# A helical minibinder against CheW

A proline, flanked by a valine and a leucine, forms a nonpolar stretch of loop on the chemotaxis protein CheW from Sphingomonadaceae. That loop and the strands beside it made up the site for a 67-residue, three-helix binder. All structures and outcomes below were computed, and no affinity was measured.

Target sequence: MTHLYLIAQVAGRAVAIDSDQVESVVDIGEVTQVPLASRHIRGLAALRSRVVTVVDTHTALGLDSASQAKRAVITLVEGHHYALLVDALDDVAPFELLPLAGGVALDAAWRRAGRGIVERDGEPILAIDLASLVPGYSGALN

Starting binder sequence: GLAELLRKLAKIFEKYAKRLEKGASKELLEEMEREVEDVVLRHPDKDEREEVMSMVRLLFKEGRENN

Folding the sequences together gives this model.
């Protein structure tokens, strides 16, 4: 089955995000830090009529923080809006989701986030589940 | 608006940040949380109050579980 995917760059790697998880794409400005929040939470930001929790996607994937990232994908998880920071956005295009059962070796954090692979011009791109990157997510099915 | 409310919260968070770095206690966290909730509850726009309150309570719960 073919779905529309947003292709983004995270930590030097292309990732594919199912458009069903994408509410909008924004640039994040002022962020209000919350003391003692989880390490991958940058804080809260106001987006017109919404408050979003800003997630440092690099840290959520077990990497060093990307202090300069401002572009974010907005997703809704369990009634709360999250802004997942990405380094860049490349394209929005239709792809067929293929299973990971091709022996792809991933670090534990990336494996937890991975949902499959899409192919762009014969090159595999990991499709990730944004909900797996927010704090407190249990891994329960949608 | 929401930006103004979040700036008010930022001032509260800055006030407590130094004390929390020295050692977070349940009492200190509850003091900060009460002050934050009080400011949010006094905010005039009902929808904005609900949006921010929901989010800060989630983050406070998360922070307690991680500390």
């Amino acid at each position: 089955m073919t779905h529309l995917y947003l292709i983004a760059q995270v930590a030097g790697r292309a990732v594919a995000i199912d458009s069903d998880q994408v509410e909008s794409v924004v640039d994040i400005g002022e962020v209000t830090q919350v003391p003692l929040a989880s390490r991958h939470i940058r804080g809260l930001a106001a987006l017109r009529s919404r408050v979003v929790t800003v997630v440092d996607t690099h840290t959520a994937l077990g990497l060093d923080s990307a202090s300069q990232a401002k572009r974010a994908v907005i997703t809704l998880v369990e009634g709360h809006h999250y802004a997942l920071l990405v380094d860049a956005l490349d394209d929005v295009a239709p792809f067929e989701l293929l299973p990971l059962a091709g022996g792809v070796a991933l670090d534990a954090a990336w494996r937890r986030a991975g949902r499959g692979i899409v192919e762009r011009d014969g090159e595999p791109i990991l499709a990730i589940d944004l909900a797996s990157l927010v704090p407190g997510y249990s891994g329960a099915l949608n | 608006g929401l930006a103004e409310l979040l700036r008010k919260l930022a001032k509260i968070f800055e006030k407590y940040a130094k004390r929390l770095e020295k050692g977070a206690s349940k009492e200190l966290l509850e003091e900060m949380e009460r002050e934050v909730e009080d400011v949010v509850l006094r905010h005039p726009d009902k929808d904005e109050r609900e949006e921010v309150m929901s989010m800060v309570r989630l983050l406070f719960k998360e922070g307690r579980e991680n500390n």

In the starting model, binder F13, L20, L29 and M32 gathered around the CheW loop containing V34, P35 and L36. Binder L2 and L6 lay against the region from CheW L44 to V51, while helix 3 ran past CheW V51, H80 and S38. Each candidate was made from the current lead, the best design at that point, and compared with it.

## The proline loop and the edges of the site

The first candidate carried L29Y in helix 2, and the predicted verdict was an equivalent binder. Tyrosine rested on CheW L36 as leucine had, so the ring found no new partner. Binder L20 also reached that leucine, while binder N66 lost its hydrogen bond to CheW S38. The starting design remained the lead.

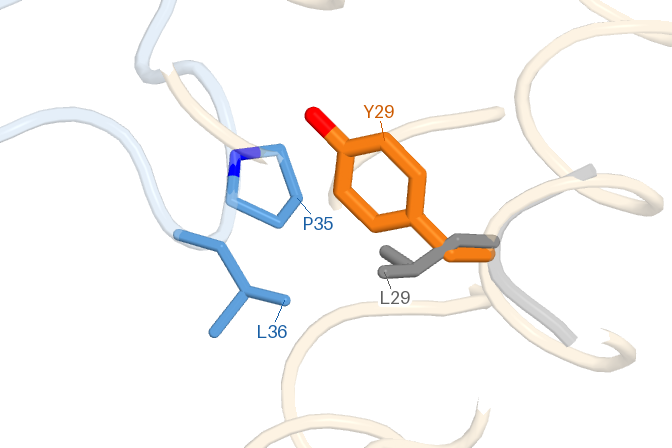
Binder mutation L29Y beside CheW P35 and L36, with the old side chain in gray, the new one in orange and target residues in blue. Here and below, any dashes link polar atoms that lie close in one sampled model; the text counts only contacts that most of the models share.

With E62D in place in helix 3, predicted binding stayed about level. The shorter acid kept both the hydrogen bond to CheW S38 and the contact with CheW P135, which suggested that glutamate's extra reach was dispensable. The mutation was not kept.

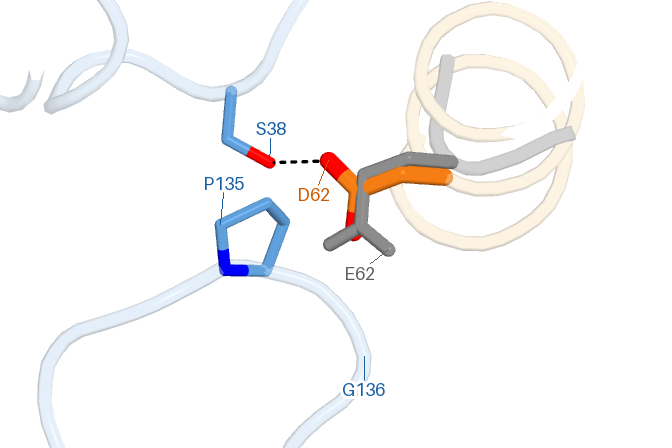
Binder mutation E62D with CheW S38, P135 and G136.

The pair L2W and M55T seemed inconsequential for modelled binding. In helix 1, tryptophan retained leucine's contacts with CheW S49, R50 and V51 and added CheW A46. In helix 3, methionine had lain against CheW L44, V51, V52 and H80, a surface that threonine only grazed. A gain may have offset a loss, but neither mutation was tested alone, and neither was retained.

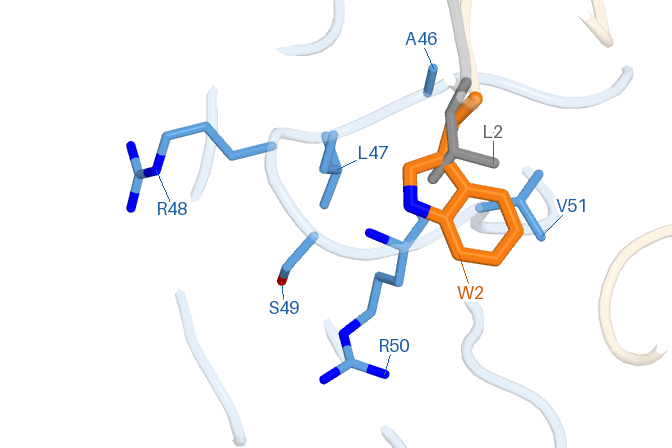
Binder mutation L2W with CheW A46 through V51.

What F13G did to predicted binding was reduce it. The helix 1 phenylalanine had covered CheW T32, V34 and P35. The glycine variant could not be placed reliably on the target, so its contacts were unknown. Loss of nonpolar cover was a plausible cause, as was glycine's tendency to loosen a helix. The lead kept F13.

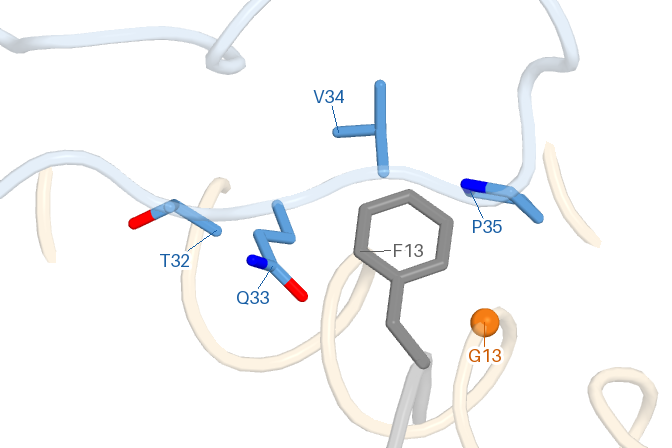
Binder mutation F13G with CheW T32, Q33, V34 and P35.

## Helix 1, from the strands to the loop

For the candidate combining L2I and R7G, the computed verdict was an improved binder. Isoleucine held on to CheW S49, R50 and V51 and also met CheW A46. Glycine gave up the arginine's salt bridge to CheW E30 and made no lasting contact of its own. Among other shifts, binder L6 gained CheW V51 and lost its backbone hydrogen bond to CheW T32. The start of helix 1 may have settled better against the strands, though the credit could not be divided. Both mutations entered the current lead.

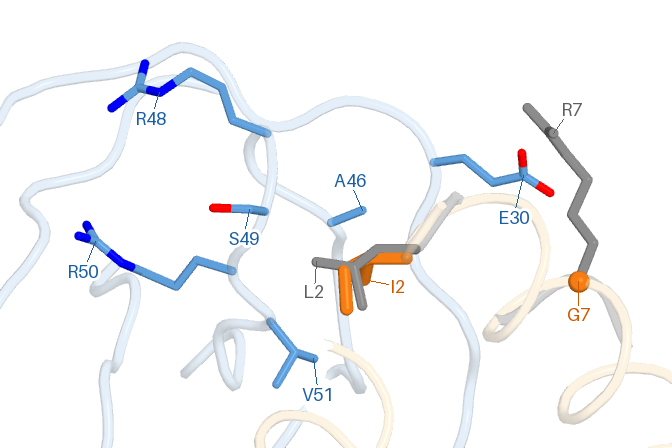
Binder mutations L2I and R7G with CheW E30, A46 and R48 through V51.

With L20F and V39E in place, predicted binding rose. Phenylalanine, late in helix 1, met the same CheW P35 and L36 as leucine, while binder L29 eased away from CheW L36. Position 39 in helix 2 had no persistent target contact as either residue. The ring may have covered the loop more fully, or glutamate may have acted through the binder's fold or charge. The two were carried forward together.

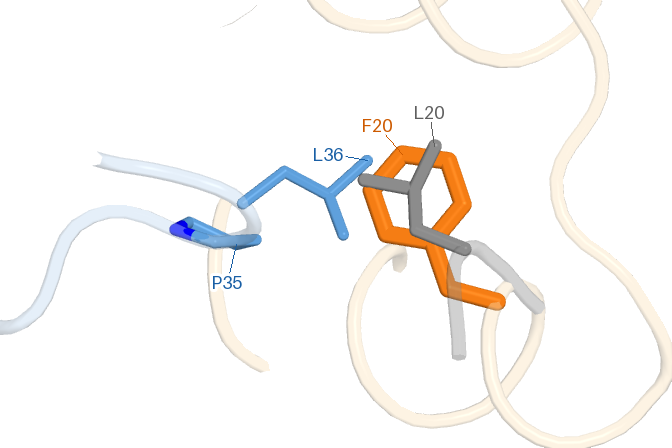
Binder mutation L20F with CheW P35 and L36.

## Helix 3 and its neighbors along the strands

E51Y, placed in the current lead, appeared unfavorable to computed binding. Tyrosine preserved glutamate's hydrogen bond to the CheW V51 backbone, added one to the CheW H81 backbone and touched CheW H80, but it left CheW R50. Binder I2, L6 and F13 also shed contacts. Removing an acid beside the target arginine, or making room for a ring, probably cost more than the new contacts returned. The lead was unchanged.

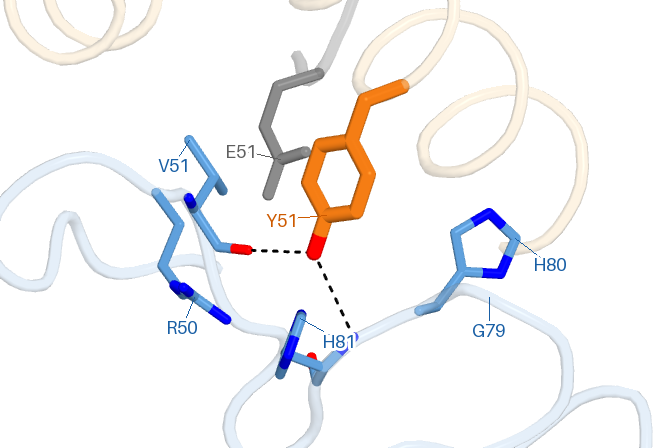
Binder mutation E51Y with CheW R50, V51, H80 and H81.

The effect of A3I with L59Y was to reduce predicted binding sharply. Binder position 3 only brushed CheW A46 before and after. At position 59, leucine had sat on CheW L44, whereas tyrosine lay against CheW V34 and A37 and hydrogen-bonded to the CheW P35 backbone. Binder M55 also lost CheW V52. The rearrangement made tyrosine the likelier culprit, although the pairing left that unproven. Both were dropped.

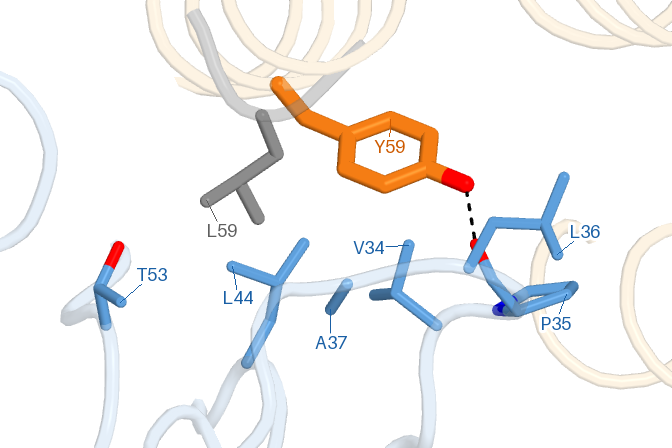
Binder mutation L59Y with CheW V34 through A37, L44 and T53.

The candidate with M55R and E62L came out as a roughly equivalent binder in the predictions. Arginine stayed against CheW V51 and H80 and formed a hydrogen bond to that histidine, but lacked methionine's contacts with CheW V52 and T53. Leucine touched CheW P135 just as glutamate had. Arginine's long aliphatic stem may have stood in for part of the methionine. Neither mutation was adopted.

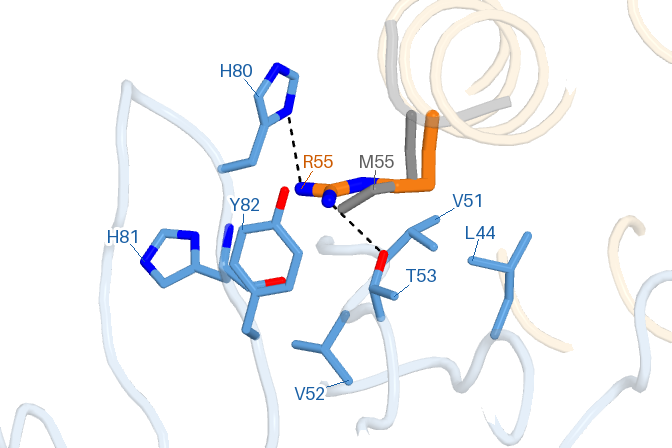
Binder mutation M55R with CheW V51, V52, T53, H80 and their neighbors.

With F13Y and E62K in place, modelled binding fell. Tyrosine covered the same CheW T32, V34 and P35 as phenylalanine. Lysine traded glutamate's packing against CheW P135 for hydrogen bonds to the backbone of CheW P135 and G136. These contacts did not explain the decline. A partly buried hydroxyl or the reversed charge could have been responsible, and the lead took neither.

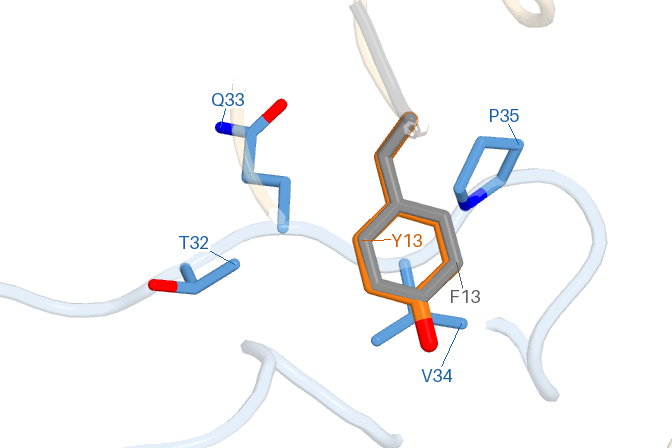
Binder mutation F13Y with CheW T32 through P35.

E51D, on its own in the current lead, seemed favorable to predicted binding. Aspartate made the same contacts as glutamate, lying against CheW R50 and V51 and hydrogen-bonding to that valine's backbone, so the contacts alone gave no reason for the gain. A shorter acid might form the bond with less loss of flexibility, and a preference for a compact residue would also fit the tyrosine result. D51 was carried forward.

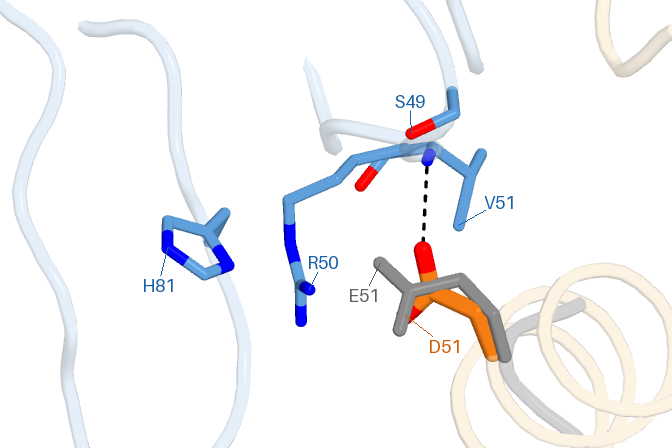
Binder mutation E51D with CheW S49, R50, V51 and H81.

## The side chains around CheW P35 and L36

What L29V did to expected binding was improve it. In the current lead, the helix 2 leucine only skimmed CheW L36, and valine made firmer contact there. The smaller, branched residue may have fitted better alongside binder F20, which had been absent when tyrosine made little difference at this position. This candidate became the lead.

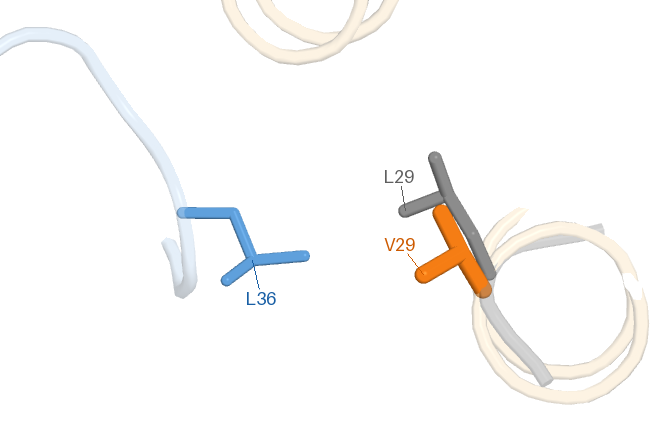
Binder mutation L29V with CheW L36.

For F13V combined with S54D, the predicted verdict was a severely impaired binder. Valine reached CheW P35 but not CheW T32 or V34, which the ring had covered. In helix 3, aspartate lost serine's hydrogen bond to CheW H80 and scarcely met that residue. Binder L6 and M55 came off CheW V51, and binder D51 lost its hydrogen bond there. Both the loop and the strands were affected, and the blame could not be assigned to one mutation. The pair was discarded.

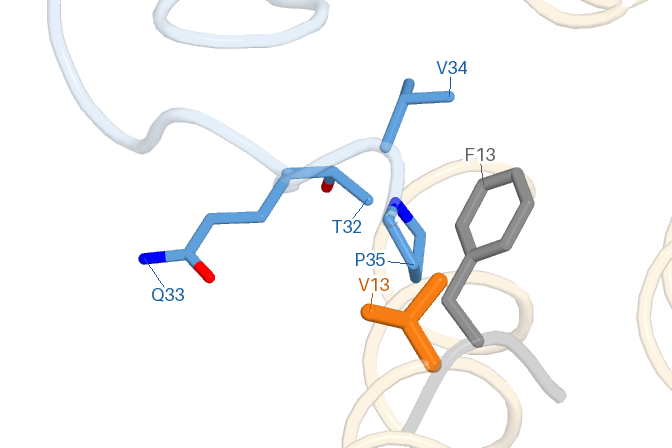
Binder mutation F13V with CheW T32, Q33, V34 and P35.

With M32V in place in helix 2, computed binding fell steeply. Methionine had extended to CheW P35, but valine made no stable target contact. Helix 3 contacts changed too: binder S54 lost its hydrogen bond to CheW H80, and binder M55 exchanged CheW V51 and V52 for CheW L44. Methionine's length apparently mattered both for reaching the proline and for seating the binder as a whole. M32 stayed.

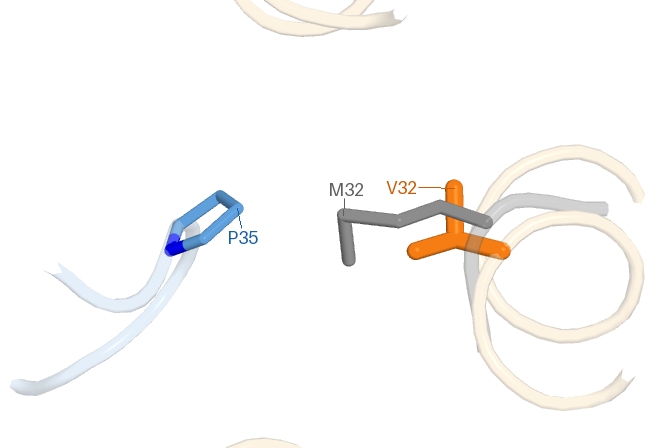
Binder mutation M32V with CheW P35.

## The nonpolar patch at CheW L44

L59S appeared strongly unfavorable to modelled binding. Leucine had rested on CheW L44, while serine made only glancing contact with CheW V34 and L44. The hydrogen bond from binder D51 to the CheW V51 backbone also disappeared. A small polar side chain probably left this greasy patch underfilled, and the mutation was not kept.

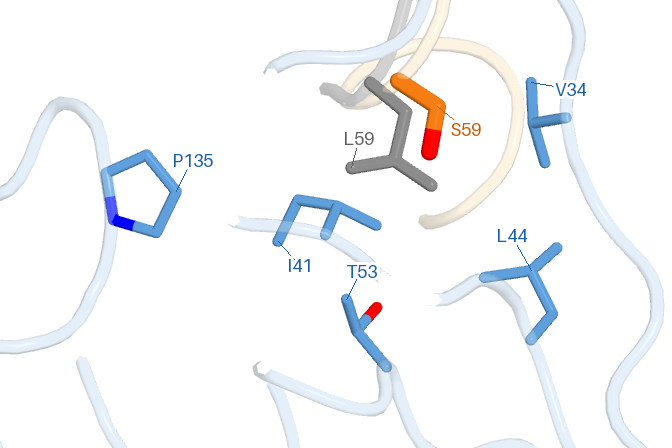
Binder mutation L59S with CheW V34, I41, L44, T53 and P135.

The effect of L59V, relative to the same lead, was to lower predicted binding. Valine met CheW V34 and I41 in place of CheW L44. New contacts from binder F60 to CheW V34 and from binder E62 to CheW S38 did not compensate. The penalty was milder than with serine, suggesting that nonpolar character helped but that leucine's reach and shape also counted. The lead retained L59.

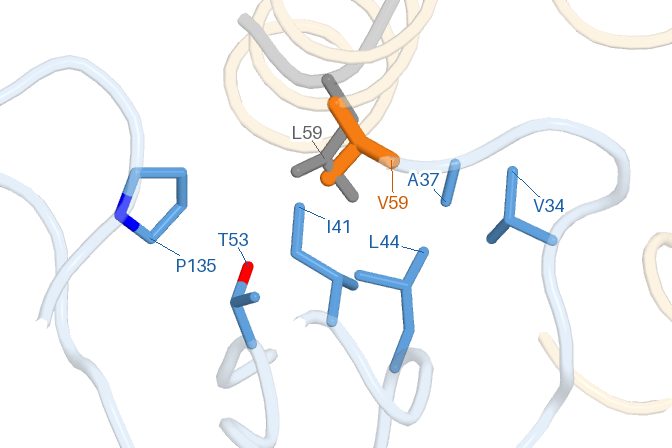
Binder mutation L59V with CheW V34, I41, L44 and nearby residues.

## The whole interface

The best design overall was the candidate that added L29V. It carried L2I, R7G, L20F, L29V, V39E and E51D, and was predicted to bind far better than the start, with a confidently modelled interface.

Final binder sequence: GIAELLGKLAKIFEKYAKRFEKGASKELVEEMEREVEDEVLRHPDKDEREDVMSMVRLLFKEGRENN

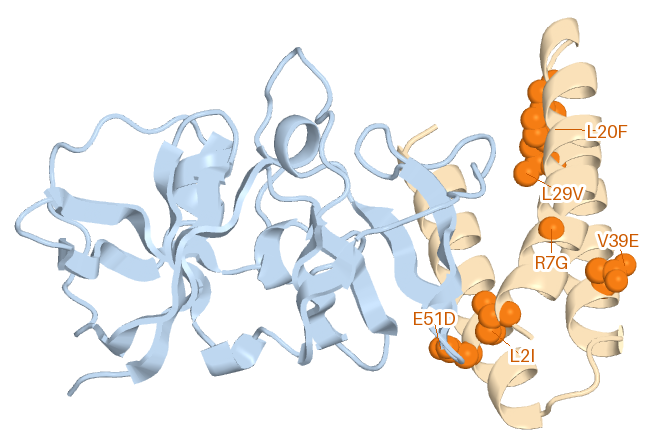
The final complex, with CheW in pale blue, the binder in pale orange and the side chains that differ from the start as orange spheres.

The predictions favored close nonpolar cover of the CheW loop from V34 to L36. On the binder, that meant phenylalanine at 13, a long methionine at 32 and a compact valine at 29. Phenylalanine at 20 belonged to the same cluster, although its benefit was seen only together with V39E.

Along the CheW strands, the favored binder had aliphatic residues at 2 and 6, a short acid at 51 bonded to the CheW V51 backbone, and leucine at 59 against CheW L44. Binder S54, M55 and L58 met CheW H80. Positions 55 and 62 appeared more tolerant, mostly on the evidence of paired mutations, and the salt bridge to CheW E30 was dispensable alongside L2I.

The predictions argued against glycine at binder position 13, valine at 32, tyrosine at 51, and serine or valine at 59. They also disfavored the pairs A3I with L59Y, F13Y with E62K, and F13V with S54D. Extra hydrogen bonds did not reliably improve computed binding, which appeared to depend more on matching each side chain's length and shape to the surface it faced.